How does a protein grip a surface crowded with carboxylates? The target here, ArgG from Acrasis kona, presents strands in which acidic side chains sit among hydrophobic ones and exposed backbone groups. A nanobody must accommodate that charge while finding places to pack and form hydrogen bonds.

Target sequence: MTSKERELLRKADGEWEMKDSQGHVSVDFEDNTLSGSINVFNHEGEIADIDHIDTKNNKIHLVVEGVYDEDGMDGKLVLEPHKKDQTYIEGEYDIHDDDIEFDANRVQRYRY

Starting nanobody: QVQLQESGGGSVQAGGSLTLSCAASGYTDGIGTMGWFRQAPGKENEGVAAINTYTGKTTYADSVKGRFTISRDNAKDTVYLRMNSLKPEDTAIYYCASLRFIRRGVYETPYWGQGTQVTVSS

Computed backbone of the complex, before any changes:
């Protein structure tokens, strides 16, 4: 993991509340390990893996394991931390037949 | 520009061993998930092994489990495939490729190497 990749992951670390009460993203980056969860319109998922990191375009591509009743599913979560405003993040959550774009604001962390 | 270069192919007798290397260059970031694929004459490409270079997580085709080992050296941006107990059925052109997740069971392969021949004689 390069220093640029690590720095981008640090910008995504946090608790993020989506606008219009759409949902939330929890990202926990500690000791070069990434974990967390997403919940958008009752589409729940846990961050399972890092697919790839694109520091040039400021995007983190993640594999998410969804928690649906009928069809266990893997999804794709792309996070784009804002370059200058560390309180703002954009993202895209693609699961099943839905592609959900969102923006979110950093909220208070209760992790530690 | 991203480039992948395989090496280490050759001819061996059944029961022998070979190690393939895939050197990656032109990445601005880590290489992510890399896989080995093979194509025998008259057959479709099949996945052989993959490794996530961020986590070290590996996967293998059933036909090679216990015989092949995929590994990484991130300092050299290189992925290896150690092939033991080789069989004539392992004869193929071996390709390394980048893997990018799309959805369950679906990956894209934006970058491929040129391939290296492995020939296993009886």
């Amino acid at each position: 993991m390069t220093s640029k990749e690590r720095e981008l992951l640090r910008k995504a670390d946090g608790e993020w509340e989506m606008k219009d009460s759409q949902g939330h993203v929890s990202v926990d980056f500690e000791d070069n390990t990434l974990s967390g969860s997403i919940n958008v319109f009752n589409h729940e998922g846990e961050i399972a893996d890092i697919d790839h990191i694109d520091t040039k375009n400021n995007k983190i591509h993640l594999v998410v394991e969804g928690v649906y009743d009928e069809d266990g599913m893997d999804g794709k979560l792309v996070l784009e931390p804002h370059k200058k405003d560390q309180t703002y993040i954009e993202g895209e959550y693609d699961i099943h037949d839905d592609d959900i774009e969102f923006d979110a604001n950093r909220v208070q962390r209760y992790r530690y | 520009q991203v480039q992948l270069q395989e090496s280490g192919g050759g001819s061996v007798q059944a029961g022998g061993s070979l190690t393939l290397s895939c050197a990656a260059s032109g990445y601005t970031d880590g290489i992510g998930t890399m896989g080995w694929f093979r194509q025998a004459p008259g057959k479709e490409n099949e996945g052989v092994a993959a490794i996530n270079t961020y986590t070290g997580k590996t996967t293998y085709a059933d036909s090679v489990k216990g015989r092949f080992t995929i590994s990484r050296d991130n300092a050299k941006d290189t992925v290896y495939l150690r092939m033991n107990s080789l069989k004539p059925e392992d004869t193929a052109i071996y390709y390394c490729a980048s893997l990018r997740f799309i959805r369950r069971g679906v990956y894209e392969t934006p970058y491929w190497g040129q391939g290296t021949q492995v020939t296993v004689s009886s």

All structures and binding outcomes here come from computation, not experiment. Residues are numbered sequentially along each chain, without an antibody numbering scheme. Each mutant is built on and compared with the baseline, the best design so far.

## Mutant 1

What happens when the binder's CDR3 receives R100P and R104Q?

Result: Predicted binding is greatly reduced. Arg100 lies against target His52, while Arg104 touches target Asp74 and hydrogen-bonds to the Gly72 backbone. The mutant cannot be placed reliably; proline's rigidity or the lost positive charge could be responsible.

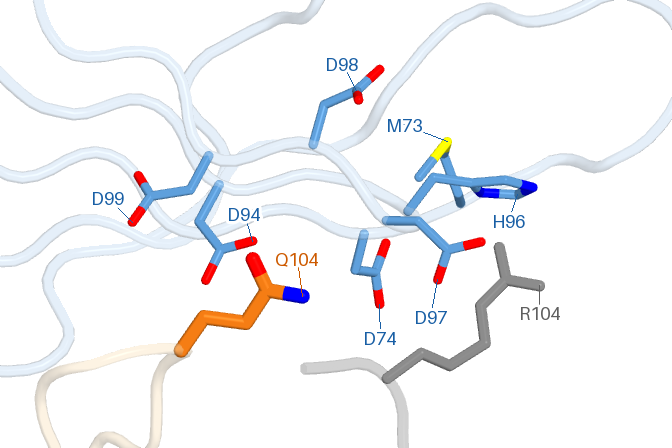
R104Q overlaid on the earlier pose near target Met73, Asp74 and Asp97, with the old side chain gray, the new one orange and target residues blue. Only one of the repeated predictions is pictured each time, with dashes for its possible hydrogen bonds; some don't hold up in repeat predictions, and the text doesn't count them.

## Mutant 2

How does CDR1 respond to D29S and G32D?

Result: The modelled interaction gets much weaker, with no dependable pose. Binder Asp29 hydrogen-bonds to both side chain and backbone of target Thr55, which serine may be too short to reach. G32D also adds an acid beside target Asp51.

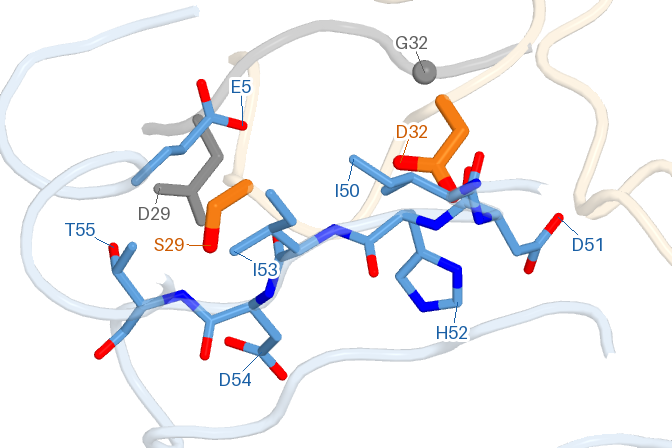
D29S and G32D overlaid on the earlier pose near target Glu5, Asp51 and Thr55.

## Mutant 3

What does F101N do in CDR3?

Result: It is predicted to impair binding. Binder Phe101 packs against target Asp51, Val63, Asp74, Gly75 and Lys76. Asparagine keeps the backbone hydrogen bond to Asp51 and adds one to Lys76, but loses the packing, suggesting that this patch needs a broad nonpolar surface.

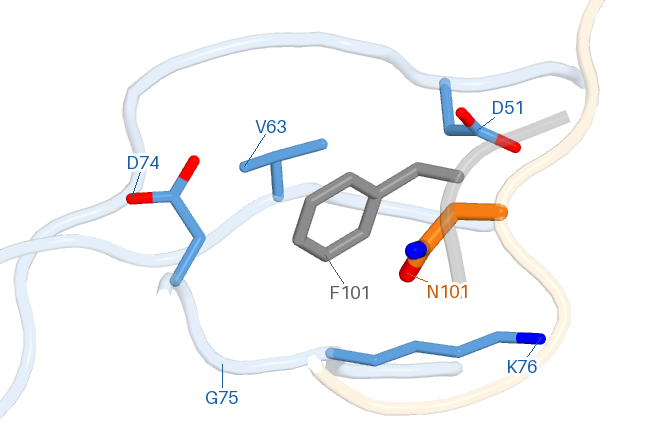
F101N beside target Asp51, Val63, Asp74, Gly75 and Lys76.

## Mutant 4

What follows from T55N in the binder's CDR2?

Result: Predicted binding is improved. Threonine only grazes target Asp49, whereas asparagine's amide reaches it with a hydrogen bond. Binder Asn52 gives up its own bond to Asp49, but binder Lys57 gains packing and a salt bridge there, apparently a good trade. This mutant becomes the baseline.

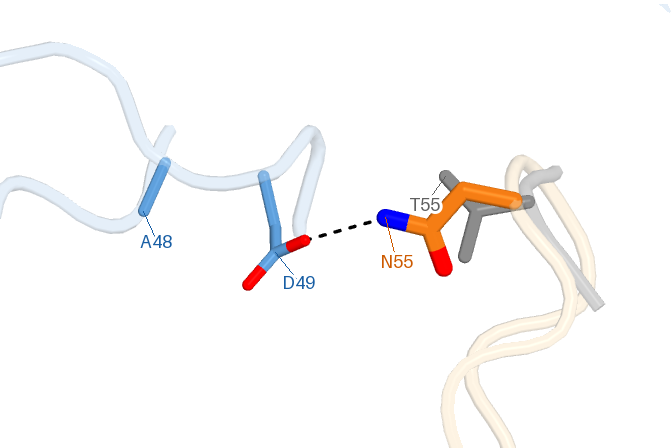
T55N beside target Ala48 and Asp49.

## Mutant 5

How does D29L in CDR1 fare alongside N52R in CDR2?

Result: Predicted binding falls sharply, and the binder's placement becomes uncertain. Leucine cannot make Asp29's hydrogen bonds to target Thr55. Arginine may also be too bulky where Asn52 bonds to the backbone of target Ile50.

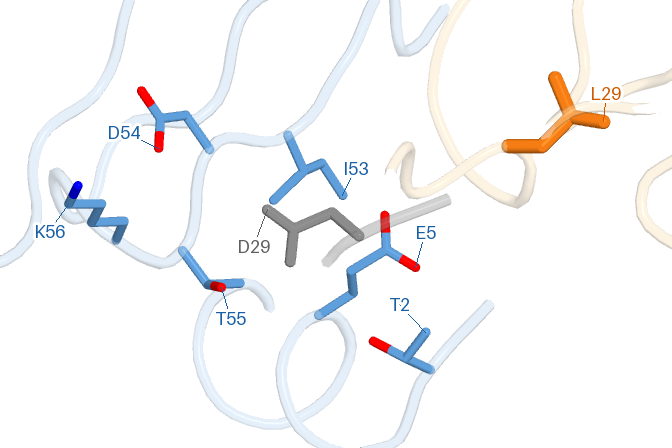
D29L overlaid on the earlier pose near target Glu5, Asp54 and Thr55.

## Mutant 6

What about Y54L in CDR2 with L99G in CDR3?

Result: The pair is predicted to impair binding severely, leaving no credible pose. Binder Tyr54 packs on target Met1, Glu5, Ile50 and Ile53 and hydrogen-bonds to Glu5; leucine lacks both ring and hydroxyl. Leu99 hardly meets target Asp51, but glycine could loosen its loop.

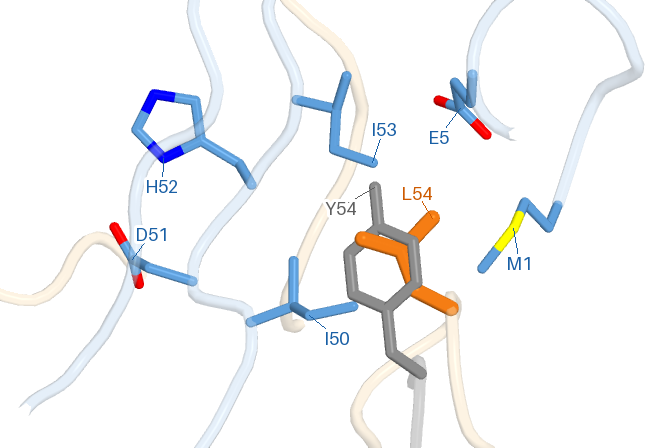
Y54L beside target Met1, Glu5, Ile50 and Ile53.

## Mutant 7

What comes of R100Y and R103K in CDR3?

Result: The modelled interaction gets stronger. Tyr100 packs on target His52 as arginine did, and Lys103 brushes target Asp97, where Arg103 had no steady contact. These small differences do not clearly explain the gain. Both changes enter the baseline.

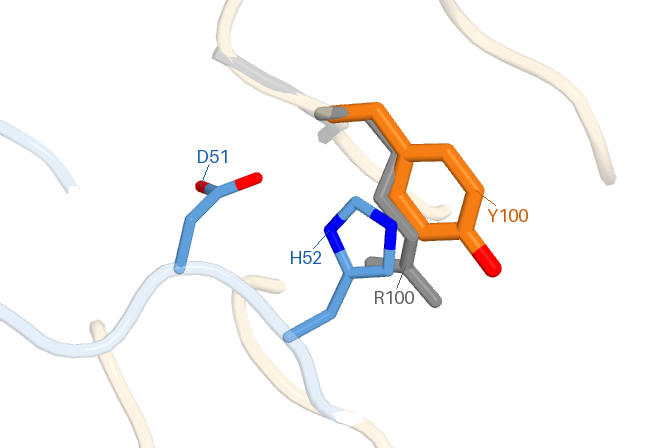
R100Y beside target Asp51 and His52.

## Mutant 8

What is the effect of I31P in CDR1 with T109V in CDR3?

Result: Predicted binding is essentially unchanged. Neither position touches the target consistently, before or after, and the baseline stays.

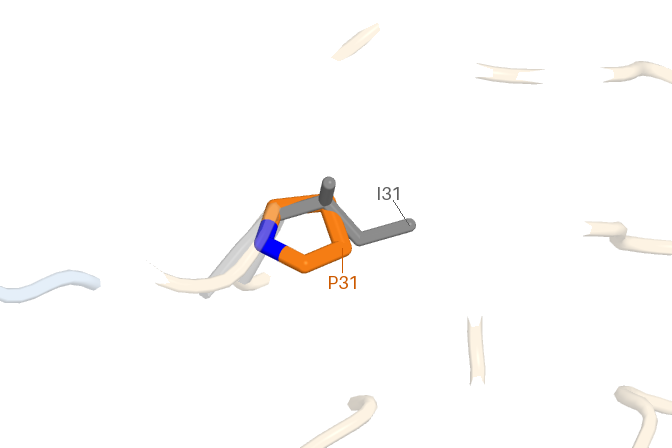
I31P, with no target residue near enough to draw.

## Mutant 9

How do G30S in CDR1 and F101Y in CDR3 perform?

Result: Predicted binding is reduced. Ser30 keeps glycine's backbone hydrogen bond to target Glu5 and adds a side-chain one. Tyr101, however, loses packing on target Gly75 and Lys76. Its hydroxyl may fit poorly, though the two changes are not separated.

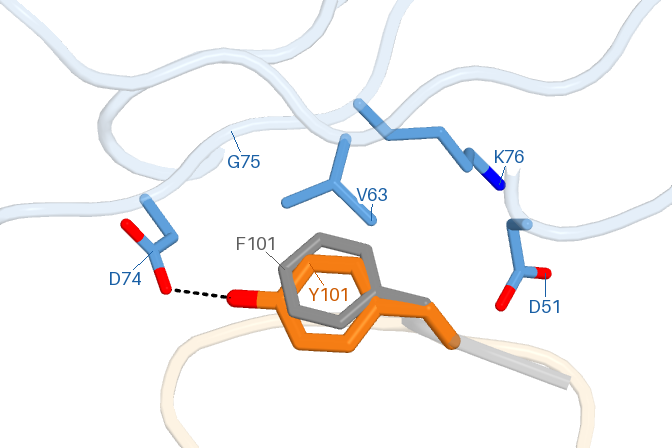
F101Y beside target Asp51, Val63, Asp74, Gly75 and Lys76.

## Mutant 10

What does I31P do alone?

Result: The modelled interaction gets weaker. Neither residue makes steady target contact, so contacts offer no explanation. Proline might strain CDR1, but its neutral showing alongside T109V urges caution.

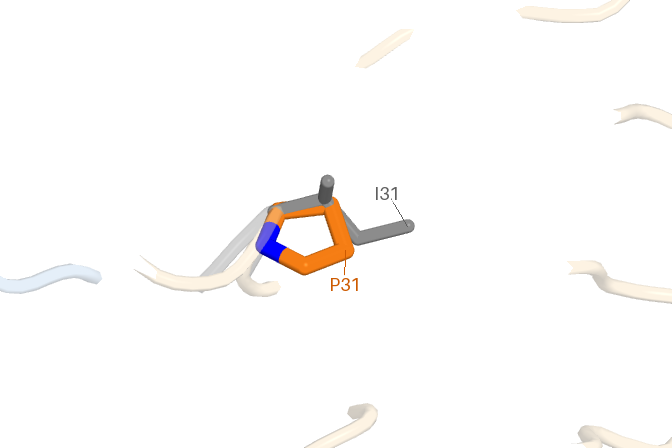
I31P in the binder, with no target residue in drawing range.

## Mutant 11

How does CDR3 take Y100L and R104H?

Result: Together they are predicted to improve binding. Leu100 still packs on target His52, so that contact needs no aromatic ring. His104 hydrogen-bonds to the backbone of target Asp74, replacing arginine's packing there and its bond to Gly72. Binder Lys57 loses its packing on target Asp49. The more compact side chains may fit better, and both are carried forward.

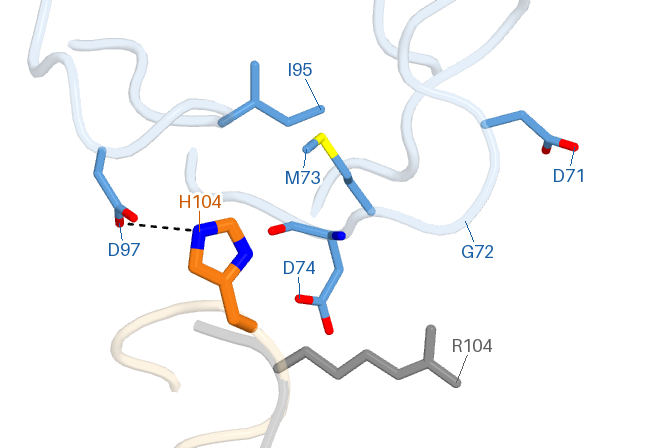
R104H beside target Gly72, Met73 and Asp74.

## Mutant 12

What happens with I102E and H104K in CDR3?

Result: Predicted binding is reduced. Glu102, like isoleucine, only skims target Lys76, forming no salt bridge. Lys104 packs on target Met73 and bonds to Asp74 through its own backbone, but histidine's bond to the target backbone disappears. That loss or the added acid may be the cost.

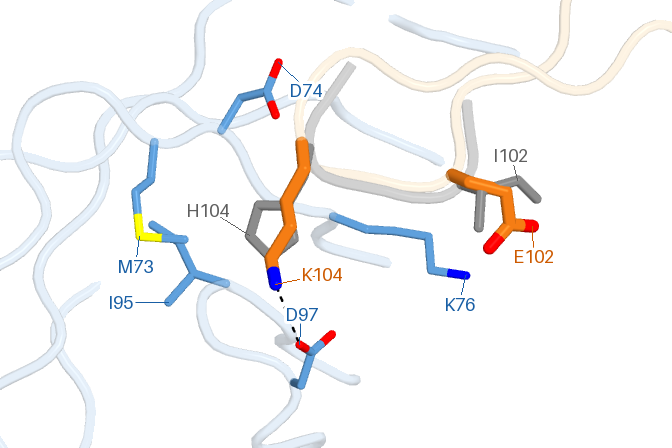
H104K and I102E near target Met73, Asp74 and Lys76.

## Mutant 13

What difference does D29E, one extra methylene in CDR1, make?

Result: The modelled interaction gets far weaker. Glutamate still contacts target Thr55 and no longer sits close to the like charges of Glu5 and Asp54. Yet it loses the bond to the Thr55 backbone and packing on Glu5 and Ile53, while binder Gly30 loses its bond to Glu5. Exact reach seems to matter more than relieving repulsion.

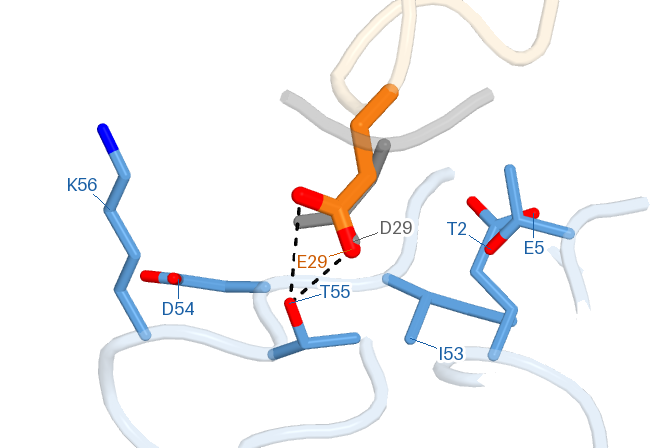
D29E beside target Glu5, Ile53, Asp54 and Thr55.

## Mutant 14

How do Y54K in CDR2 and H104R in CDR3 fare?

Result: Predicted binding drops steeply, and no trustworthy pose emerges. Arg104 was tolerated in earlier baselines, so suspicion falls mainly on losing Tyr54. Lysine complements target Glu5 in charge but probably cannot replace a ring against Ile50 and Ile53.

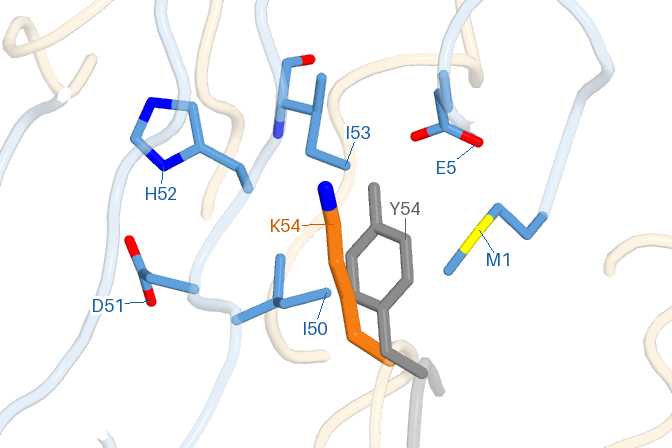
Y54K overlaid on the earlier pose near target Glu5, Ile50 and Ile53.

## Mutant 15

What about D29K in CDR1 with K57Y in CDR2?

Result: These changes are predicted to impair binding greatly, and the pose is unresolved. Lys29 suits the nearby acids on paper but cannot accept hydrogen bonds from target Thr55 as aspartate can. Tyr57 also forfeits the salt bridge with target Asp49.

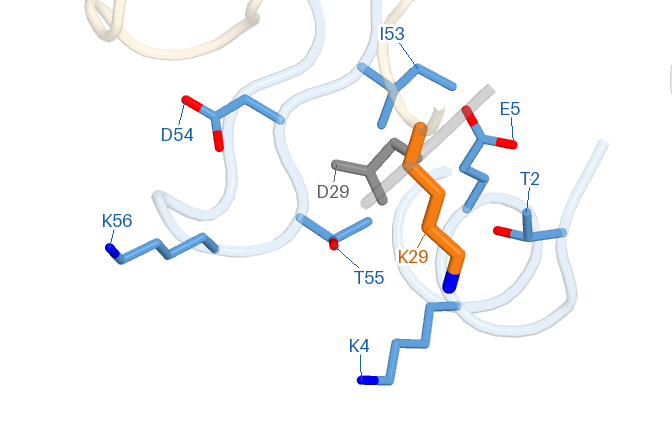
D29K overlaid on the earlier pose near target Glu5, Asp54 and Thr55.

## Mutant 16

What does L100F do in CDR3?

Result: Predicted binding stays about level. Both side chains pack on target His52, suggesting some latitude in shape. The baseline keeps leucine.

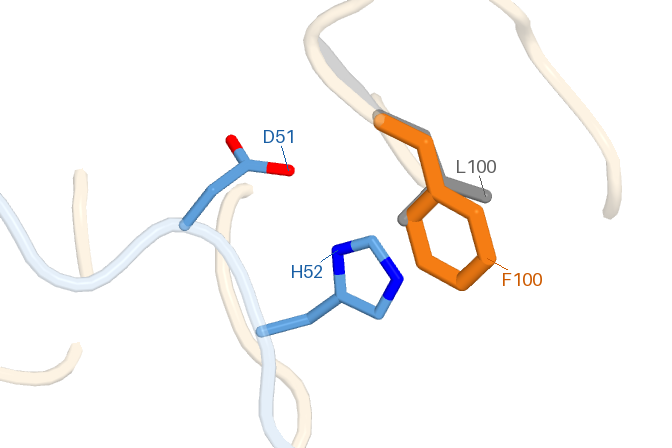
L100F beside target Asp51 and His52.

## Mutant 17

What follows from N52T in CDR2 and K103V in CDR3?

Result: Predicted binding is much reduced, with no convincing placement. In this baseline, binder Asn52 bonds to the backbone of target Ile50, and Lys103 forms a salt bridge with target Asp97. Threonine may fall short of the first partner, and valine has no charge for the second.

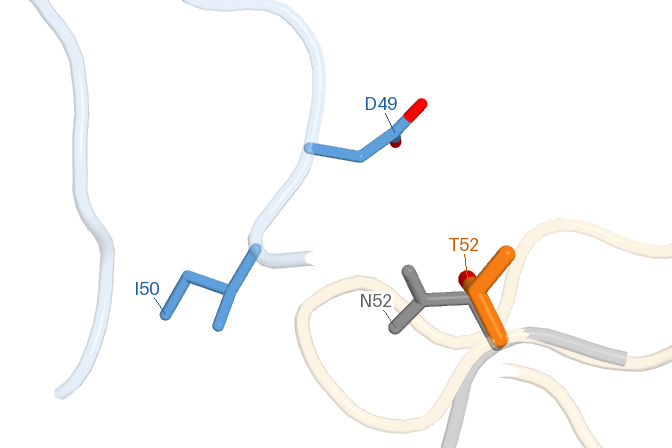
N52T overlaid on the earlier pose near target Asp49 and Ile50.

## Mutant 18

How does CDR3 respond to F101G?

Result: The modelled interaction gets drastically weaker and loses any reliable pose. Glycine removes the ring covering target Val63 and its neighbours and adds flexibility. Together with F101N, this points to Phe101 as an anchor.

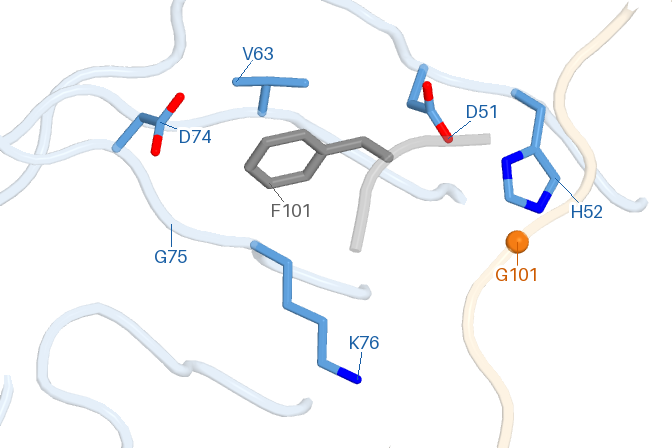
F101G overlaid on the earlier pose near target Asp51, Val63, Gly75 and Lys76.

## What the target wants

The best design is mutant 11, carrying T55N, R100L, R103K and R104H relative to the start. Its predicted binding is greatly improved, although the modelled interface is only moderately confident.

Final nanobody: QVQLQESGGGSVQAGGSLTLSCAASGYTDGIGTMGWFRQAPGKENEGVAAINTYNGKTTYADSVKGRFTISRDNAKDTVYLRMNSLKPEDTAIYYCASLLFIKHGVYETPYWGQGTQVTVSS

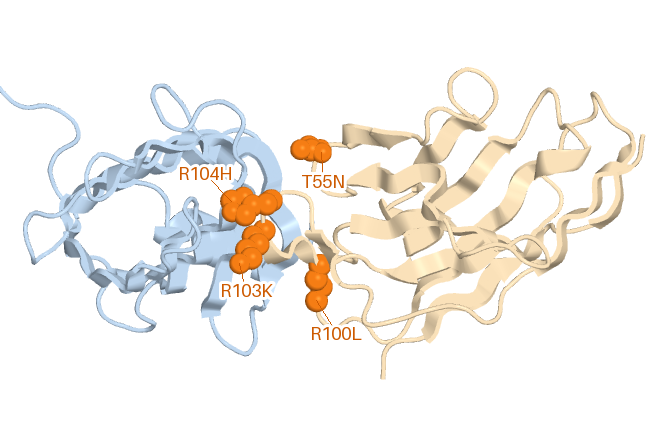
The final complex, with the target pale blue, the binder pale orange and side chains that differ from the start as orange spheres.

The predictions favor phenylalanine at binder position 101, covering the target's Val63 patch, and aspartate at 29, bonding to target Thr55 despite the neighbouring acids. They also support keeping Tyr54 against target Glu5, Ile50 and Ile53, and Asn52 at the Ile50 backbone, though these two are only changed in combinations.

Around that core, the models favor well-placed polar partners: binder Asn55 and Lys57 for target Asp49, Lys103 for Asp97, and His104 for the Asp74 backbone. Leucine and phenylalanine serve about equally at binder position 100, against target His52.

The predictions argue against shrinking Phe101 or making it polar, lengthening Asp29, and trading fitted contacts for positive charge simply because the target is acidic.